# An antibody Fv against bacterial NrdI

NrdI is a bacterial flavoprotein associated with class Ib ribonucleotide reductase. The site considered here spans helices and neighboring loops, with hydrophobic side chains set among charged and polar ones.

Target sequence: MSTQTAPVRAEAHPEARAAASHTATAAGPQPAPRPRSRTAREIPIREIAPADCPQLVYFSSVSENTRRFVEKLDIPAVRIPLRPHREGMIRVTRPYVLIVPTYGGGEAAGAVPKQVIQFLNDPQNRSLIRGVITAGNTNFGEHFCLAGPIISRKCRVPELFRFELLGTQRDVTQVREGLARFWQQAP

Starting Fv: VH: QVQLQESGPGLVKPSETLSLTCSVSGGSIDDYSWTWIRQPPGKGLEWVGYIDNDGSTNYNPSLKSRITISVAPSKNHFSLELTSMTAADTAVYYCARGLEAFDDHFGYWGQGTLVTVSS VL: DIVMTQSPVSLPVTPGEPASISCNSSQSIHQYGGYYFLDWYLQKPGQSPKLMIYLSRLRHFGVPDRFSGSGSGTDFTLKISRVEAEDVGVYYCMQIDETPSTFGPGTRVDIK

This is the structural model for those sequences.
Amino acid sequence: MSTQTAPVRAEAHPEARAAASHTATAAGPQPAPRPRSRTAREIPIREIAPADCPQLVYFSSVSENTRRFVEKLDIPAVRIPLRPHREGMIRVTRPYVLIVPTYGGGEAAGAVPKQVIQFLNDPQNRSLIRGVITAGNTNFGEHFCLAGPIISRKCRVPELFRFELLGTQRDVTQVREGLARFWQQAP
Amino acid sequence: QVQLQESGPGLVKPSETLSLTCSVSGGSIDDYSWTWIRQPPGKGLEWVGYIDNDGSTNYNPSLKSRITISVAPSKNHFSLELTSMTAADTAVYYCARGLEAFDDHFGYWGQGTLVTVSS
Amino acid sequence: DIVMTQSPVSLPVTPGEPASISCNSSQSIHQYGGYYFLDWYLQKPGQSPKLMIYLSRLRHFGVPDRFSGSGSGTDFTLKISRVEAEDVGVYYCMQIDETPSTFGPGTRVDIK
């Protein structure tokens, strides 16, 4: 499978992330040189072909609350991996809305999940975000859904909706209908 | 828990280049932006610039042509170089990190290192 | 650049009494989700600055509840409901709405 810290084989493309046994397509086979050494370790990338790329991206912790909400939406979606160093980080190829939980136990430190930070640090993923929806916990008080404002400011995108934990059926209906309107109006 | 420590020369001659290093312990340098802030003696705080986790930099326009901020991930360090030093650059230099990777609510500061520019 | 101003420059206080510090920006600070990206720091003599209030109104971990922040647009306020001796130092506001981030010139709080 993988060597080192990622499922990577050396050489020209022996082993890395996926079990695909054959070729890169017509899109250049080698990554561009990195502009600077920024990290001691790289996260493998799994690009999603445009034909297969949903316009809804979500992260969900091991609690699975956000996943359950997204399933109720019944809209094609892709999950940001829990373990991107092992599973490979997704790279999207279409504009999308992001659904994320808020972390941090009611404090700003760690409000945005680390995996979401890593996802949005990819320039392509950053350029394609169009809005953010957050899940929160009212026990966080003033920190309820704080991941939303942080991402909204960093990525310059609107905060579209907030819901608690698993969300209500009313929340599901509002998000489904709101996303439909959003994409009809989005530039 | 994350701790930051500045190191470098305390005295720099006019026209020379200042080189400072911030050592990061108790946490990874990955996934965060890293900031330099300075304070002339008896004066207020001035934001110098930062380096983001993708290697992109953002520098205070008043200093931009003289600044280089870089990261050495294998050593868990980041650095400031400031060229063509003058007396106006005499200050305590701080390294800092935000509470969040995307925001600069500076919850983590080094102790500061005084750099004096004198012949 | 956004220019930050603070008033008063110096604030002598009597322990147990309230104190209020104002911070004004040269242009409106953008609101994101009900939050303004404006922070408050306390620098005690001989120490590094310490984050007190972030996002205009959230207390950083370990900051006593006698500290509160408020404001909108161009006008922001830090309040101390009952000043204690350990609260002396220089208070700085900082905007992080636009790059470069900019600090106010500071307000010195001292015991009378």
């Amino acid at each position: 499978m993988s060597t080192q810290t990622a499922p990577v084989r050396a050489e020209a493309h022996p082993e890395a992330r996926a079990a695909a046994s054959h070729t890169a397509t017509a899109a250049g086979p080698q990554p561009a040189p990195r502009p600077r050494s920024r990290t001691a370790r790289e996260i493998p990338i799994r690009e999603i072909a445009p034909a297969d790329c949903p316009q809804l991206v979500y992260f969900s912790s091991v609690s699975e609350n956000t996943r359950r909400f997204v399933e109720k939406l019944d809209i094609p979606a892709v999950r940001i991996p829990l373990r991107p160093h092992r599973e490979g980080m997704i790279r999207v190829t279409r504009p999308y809305v992001l659904i994320v939980p808020t972390y941090g136990g009611g404090e700003a430190a760690g409000a945005v999940p680390k995996q979401v930070i890593q996802f949005l640090n990819d320039p392509q993923n950053r350029s394609l975000i169009r809005g953010v929806i957050t899940a929160g916990n009212t026990n966080f008080g003033e920190h309820f859904c704080l991941a939303g404002p942080i991402i909204s400011r960093k990525c310059r995108v609107p905060e579209l909706f907030r819901f608690e934990l698993l969300g209500t059926q009313r929340d599901v209906t509002q998000v489904r209908e709101g996303l439909a309107r959003f994409w009809q109006q989005a530039p | 828990q994350v701790q930051l420590q500045e190191s470098g020369p305390g005295l720099v001659k006019p026209s020379e280049t200042l080189s400072l290093t911030c050592s990061v312990s108790g946490g990874s340098i990955d996934d965060y932006s890293w900031t330099w802030i300075r304070q002339p003696p008896g004066k207020g705080l001035e934001w110098v610039g930062y380096i983001d986790n993708d290697g992109s930099t953002n520098y205070n326009p008043s200093l931009k042509s003289r600044i280089t901020i870089s990261v050495a991930p294998s050593k868990n360090h980041f650095s400031l170089e400031l060229t063509s030093m003058t007396a106006a650059d005499t200050a305590v230099y701080y390294c800092a990190r935000g509470l969040e990777a995307f925001d600069d609510h500076f919850g983590y500061w080094g102790q500061g290192t005084l750099v004096t520019v004198s012949s | 650049d956004i220019v930050m101003t603070q008033s008063p420059v110096s604030l002598p206080v009597t322990p147990g009494e309230p104190a209020s510090i104002s911070c004004n920006s040269s242009q409106s600070i953008h609101q994101y989700g009900g939050y303004y990206f404006l922070d408050w720091y306390l620098q005690k003599p001989g120490q590094s600055p310490k984050l007190m209030i972030y996002l205009s109104r959230l207390r950083h971990f370990g900051v006593p509840d006698r500290f509160s922040g408020s404001g909108s647009g161009t006008d922001f306020t830090l309040k101390i409901s009952r000043v204690e001796a350990e609260d002396v130092g220089v208070y700085y506001c900082m905007q992080i709405d636009e790059t470069p981030s900019t600090f106010g010139p500071g307000t010195r709080v001292d015991i009378k």

All structures and outcomes here come from computational prediction rather than measurement, so real binding may differ. Residues are numbered sequentially along each chain, not by an antibody scheme. Each variant is built on and compared with the working design, the best one so far.

## CDR-H1 and the light-chain aromatics

Heavy-chain Tyr32Asp replaces a CDR-H1 ring that only grazes target Arg38. Against the working design, predicted binding is far weaker. The variant has no reliable placement on the target. So slight a contact hardly explains the loss, and the ring may instead support its own loop.

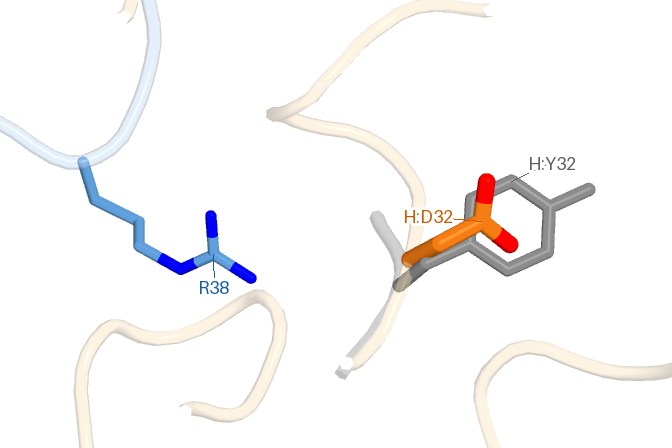
Heavy-chain Tyr32Asp is overlaid on the earlier pose near target Arg38, with the old side chain gray, the new one orange and target residues blue. Each close-up shows one of several predicted models, with close polar atoms joined by dashes; some don't hold up in repeat predictions, and the text doesn't count them.

Light-chain Tyr35Arg changes a CDR-L1 residue that hydrogen-bonds to the backbone of target Glu142 and rests against Leu146 and Pro149. Under this mutation, computed affinity moves sharply downward. No dependable bound arrangement emerges. A flexible, charged arginine is probably a poor substitute for a flat ring on this nonpolar patch.

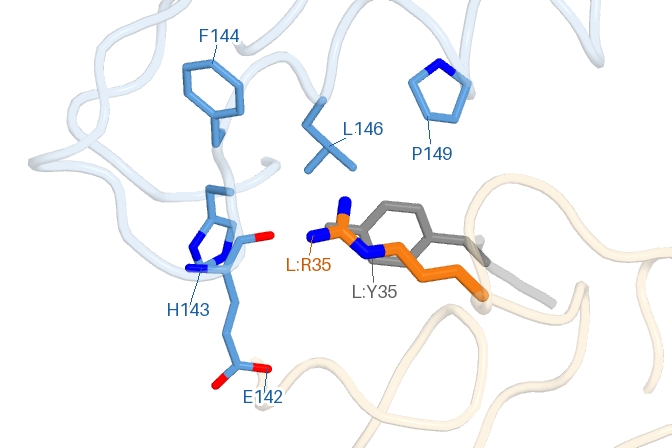
Light-chain Tyr35Arg is overlaid on the earlier pose beside target Glu142, Leu146 and Pro149.

Light-chain Phe61Tyr adds a hydroxyl to a CDR-L2 ring that brushes target Glu107. The variant comes out about level in predicted affinity and is not kept. Tyrosine lies more fully against Glu107, but the pose shifts and light-chain Asp97 loses its backbone hydrogen bond to target Arg153. The gain and loss may cancel.

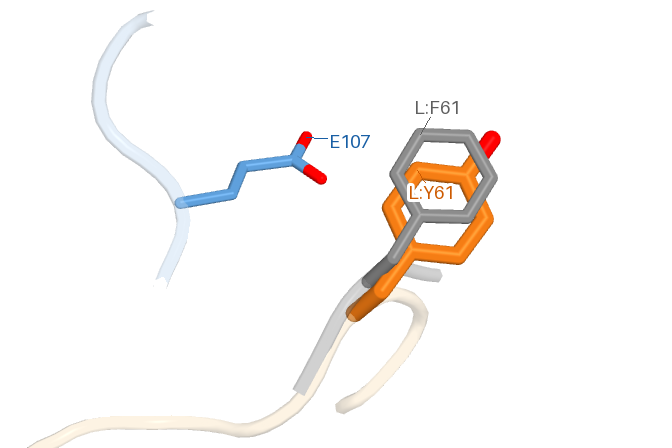
Light-chain Phe61Tyr is shown with target Glu107.

Light-chain Phe37Lys puts a positive charge in place of a CDR-L1 ring lying against target Arg153. The mutation is predicted to weaken binding greatly. The pose becomes uncertain, plausibly because lysine both removes the aromatic surface and repels the arginine.

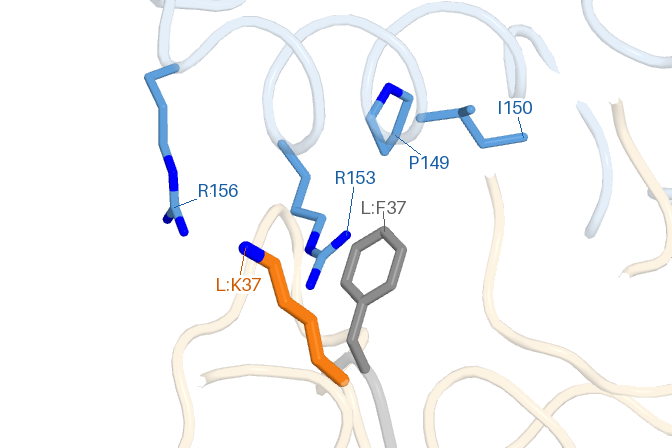
Light-chain Phe37Lys is overlaid on the earlier pose near target Pro149, Ile150, Arg153 and Arg156.

Light-chain Tyr32Phe removes the hydroxyl from a CDR-L1 tyrosine that contacts target Pro149, Ser152 and Arg153 and hydrogen-bonds to Arg156. In the modelled complex, this variant binds much less favorably than the working design. It cannot be placed with confidence. Since the ring remains, the hydroxyl appears important, though not necessarily through that particular bond.

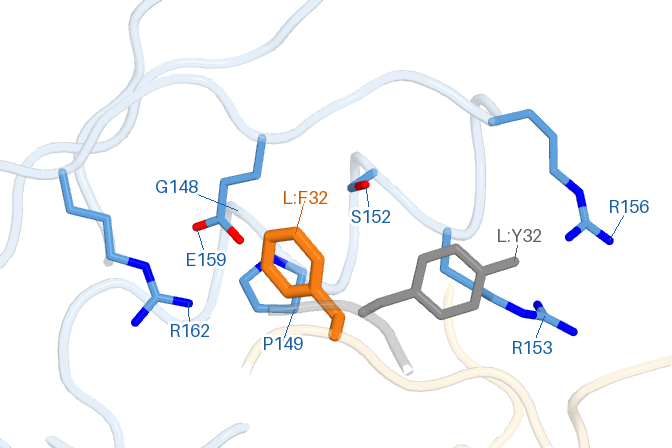
Light-chain Tyr32Phe is overlaid on the earlier pose among target Pro149, Ser152, Arg153 and Arg156.

## Polar and backbone contacts

Heavy-chain Asn53Asp converts an amide to an acid in CDR-H2, where the asparagine both touches and hydrogen-bonds to target Asn121. The prediction flags a possible large loss of affinity. Aspartate keeps the hydrogen bond but not the close packing, a small change for such a result. Another negative charge beside heavy-chain Asp52 and Asp54 may be unfavorable.

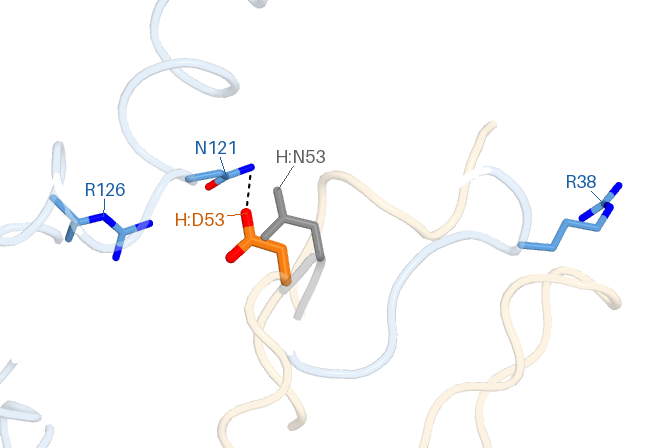
Heavy-chain Asn53Asp is shown with target Arg38, Asn121 and Arg126.

Light-chain Asp97Gly removes the side chain of a CDR-L3 residue whose backbone hydrogen-bonds to target Arg153. Compared with the working design, expected binding is much weaker. No trustworthy pose results. Glycine could make the same backbone bond, so added flexibility or the loss of negative charge near Arg153 is a likelier cause.

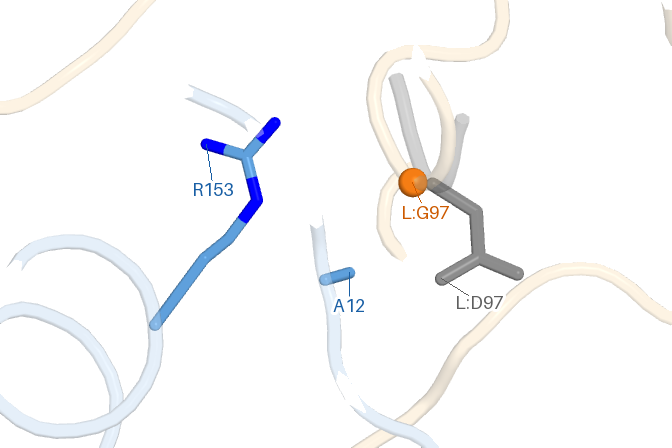
Light-chain Asp97Gly is shown with target Ala12 and Arg153.

Light-chain Gly33Glu adds an acidic side chain where the CDR-L1 backbone hydrogen-bonds to target Arg162. With this mutation, modelled affinity falls steeply. The Fv's position is unresolved, despite the prospect of a salt bridge. The loop may need a conformation or a close approach that glycine permits.

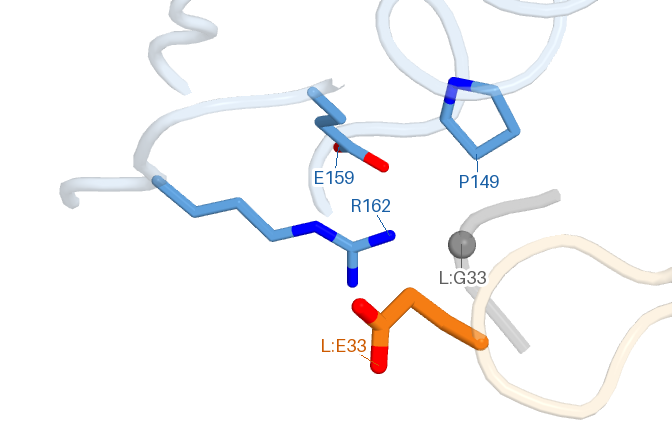
Light-chain Gly33Glu is overlaid on the earlier pose near target Pro149, Glu159 and Arg162.

## Side chains in CDR-H2, CDR-L1 and CDR-H3

Heavy-chain Ile51Tyr introduces a ring at a CDR-H2 position with no persistent target contact. The variant yields a predicted affinity gain and becomes the working design. Tyrosine makes no consistent contact here either, and heavy-chain Glu100 loses its hydrogen bond to the backbone of target Gly110. These contacts do not explain the gain, which may reflect a change in loop shape.

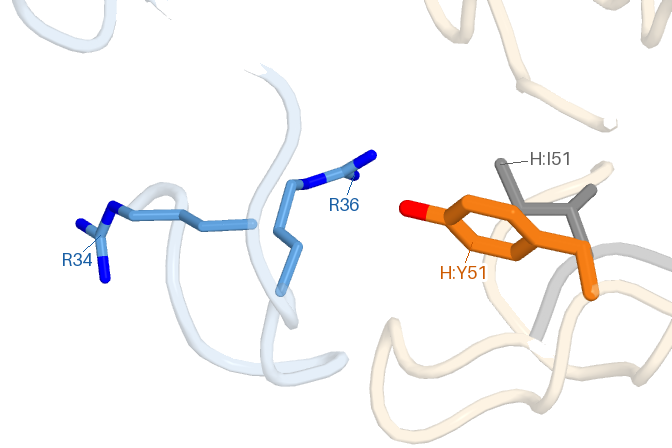
Heavy-chain Ile51Tyr is shown with target Arg34 and Arg36.

Light-chain Tyr32Gln substitutes an amide for the ring that meets target Pro149, Ser152 and Arg153 and hydrogen-bonds to Arg156. The mutation is expected to weaken binding severely. No convincing pose is found. Hydrogen-bonding ability alone seems insufficient without tyrosine's reach and broad surface.

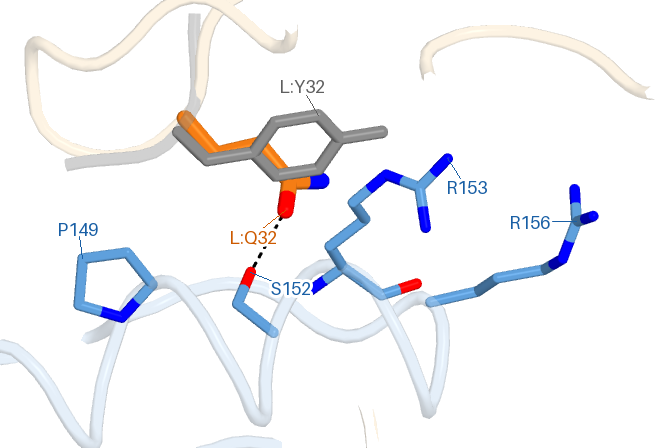
Light-chain Tyr32Gln is shown with target Pro149, Ser152, Arg153 and Arg156.

Heavy-chain Asp103Ser shortens and neutralizes a CDR-H3 residue that now only skims target Ile150. In the computed complex, the variant binds more favorably than the working design, so the mutation is carried forward alongside heavy-chain Ile51Tyr. Serine touches Ile150 just as lightly. Heavy-chain Pro73 gains contact with target Arg38, while heavy-chain Phe102 leaves target Ile151 and light-chain Arg57 loses its salt bridge to target Glu142. These changes offer no clear explanation, but removing a charge beside a hydrophobic residue may lower the cost of shedding water.

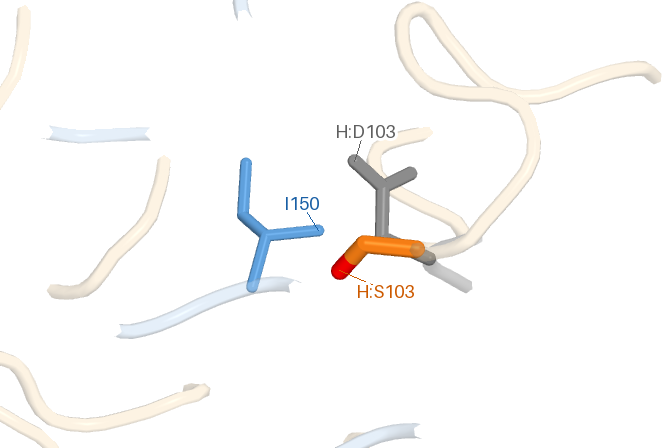
Heavy-chain Asp103Ser is shown with target Ile150.

## Loops facing target Ile117, Leu146 and Pro149

Light-chain Tyr35Asn places a short amide where tyrosine covers target Leu146 and Pro149 and bonds to the Glu142 backbone. The prediction flags a possible affinity loss, and the working design stands. Asparagine lacks that bond and only grazes target Leu146, Pro149 and Arg162. The pose shifts, linking heavy-chain Ser33 to target Lys154 and heavy-chain Asp52 to target Arg126, but weakening the hold on target Arg38, Thr39 and His143. Asparagine is probably too small and polar to replace the ring.

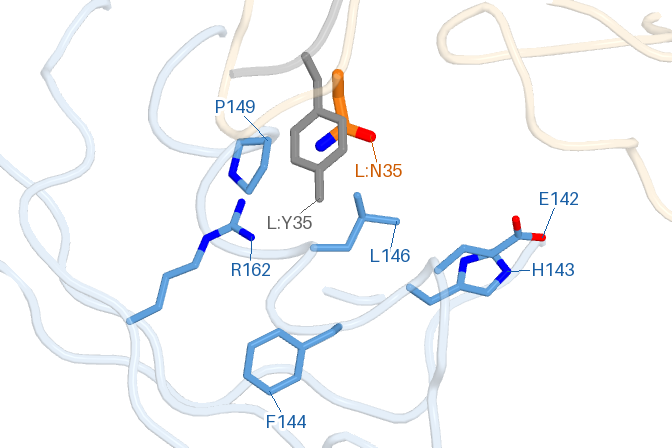
Light-chain Tyr35Asn is shown with target Glu142, Leu146, Pro149 and Arg162.

Heavy-chain Ala101Asp adds a charge where a CDR-H3 methyl group sits against target Ile117. Relative to the working design, predicted binding is weaker, and the mutation is dropped. Aspartate lies against target Gly110 and Ala111 instead. The shifted pose gains polar contacts to target Lys154, Arg126 and Asn121, but loses hydrogen bonds from heavy-chain Asp31 to target Gln118 and from heavy-chain Glu100 to the target Ala111 backbone. The Ile117 surface likely suits a small nonpolar group better.

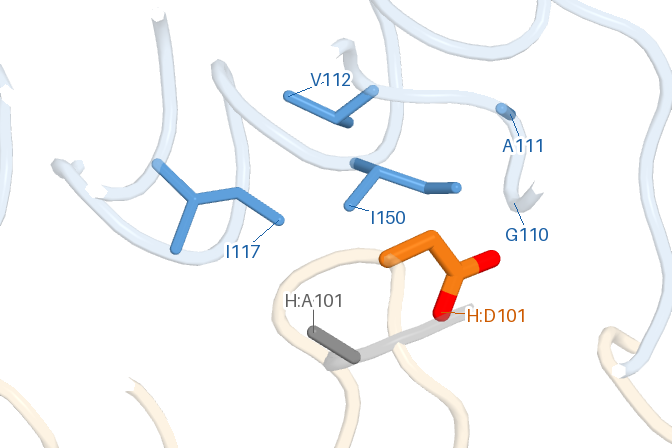
Heavy-chain Ala101Asp is shown with target Gly110, Ala111 and Ile117.

Light-chain Tyr35Arg, now on the updated working design, again replaces the tyrosine contacting target Glu142, Leu146 and Pro149. The variant gives a large predicted affinity loss. Arginine retains the bond to the Glu142 backbone but not the contacts with Leu146 and Pro149, and heavy-chain contacts rearrange as the pose shifts. This suggests that the hydrogen bond is not enough without the ring's packing.

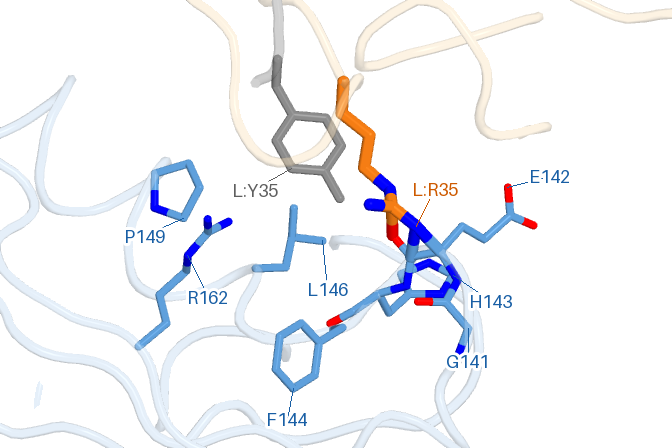
Light-chain Tyr35Arg is shown with target Glu142, Leu146, Pro149 and Arg162.

Light-chain Tyr32Phe also recurs on this background, where tyrosine lies against target Pro149, Ser152 and Arg153 without a hydrogen bond to Arg156. The mutation is again predicted to weaken binding greatly, and no reliable pose emerges. The Arg156 bond therefore cannot be the whole explanation, and the contacts leave the hydroxyl's role unclear.

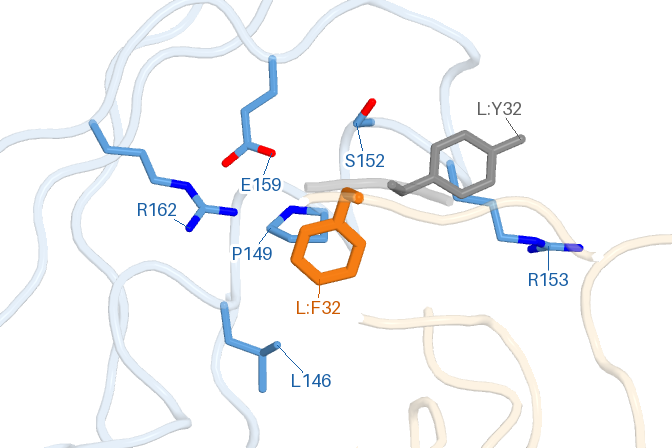
Light-chain Tyr32Phe is overlaid on the earlier pose beside target Pro149, Ser152 and Arg153.

## The whole interface

The best design carries heavy-chain Ile51Tyr/Asp103Ser and is predicted to bind far better than the starting Fv, with a confidently modelled interface.

Final Fv: VH: QVQLQESGPGLVKPSETLSLTCSVSGGSIDDYSWTWIRQPPGKGLEWVGYYDNDGSTNYNPSLKSRITISVAPSKNHFSLELTSMTAADTAVYYCARGLEAFSDHFGYWGQGTLVTVSS VL: DIVMTQSPVSLPVTPGEPASISCNSSQSIHQYGGYYFLDWYLQKPGQSPKLMIYLSRLRHFGVPDRFSGSGSGTDFTLKISRVEAEDVGVYYCMQIDETPSTFGPGTRVDIK

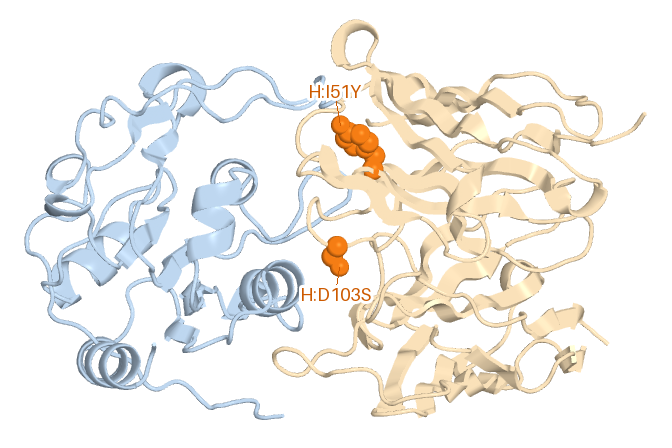
The final complex shows NrdI in pale blue and the Fv in pale orange, with the heavy-chain Ile51Tyr/Asp103Ser side chains as orange spheres.

The predictions favor an aromatic CDR-L1: light-chain Tyr35 over target Leu146 and Pro149, light-chain Phe37 against target Arg153, and light-chain Tyr32 with both ring and hydroxyl. They also favor keeping light-chain Gly33 and Asp97, whose backbones bond to target Arg162 and Arg153 respectively.

Heavy-chain Ala101 and Phe102 provide nonpolar contact around target Ile117, and heavy-chain Asp52 pairs with target Lys154, though of these only Ala101 is tested. The favored heavy-chain choices are neutral Asn53, small uncharged Ser103 and aromatic Tyr51, which rests against target Arg38 in the final complex.

Although the site has many basic residues, every newly introduced acid lowers predicted affinity. The predictions argue against acids at heavy-chain positions 32, 53 and 101 or light-chain position 33, and against trading the contacting CDR-L1 rings for charged or amide side chains.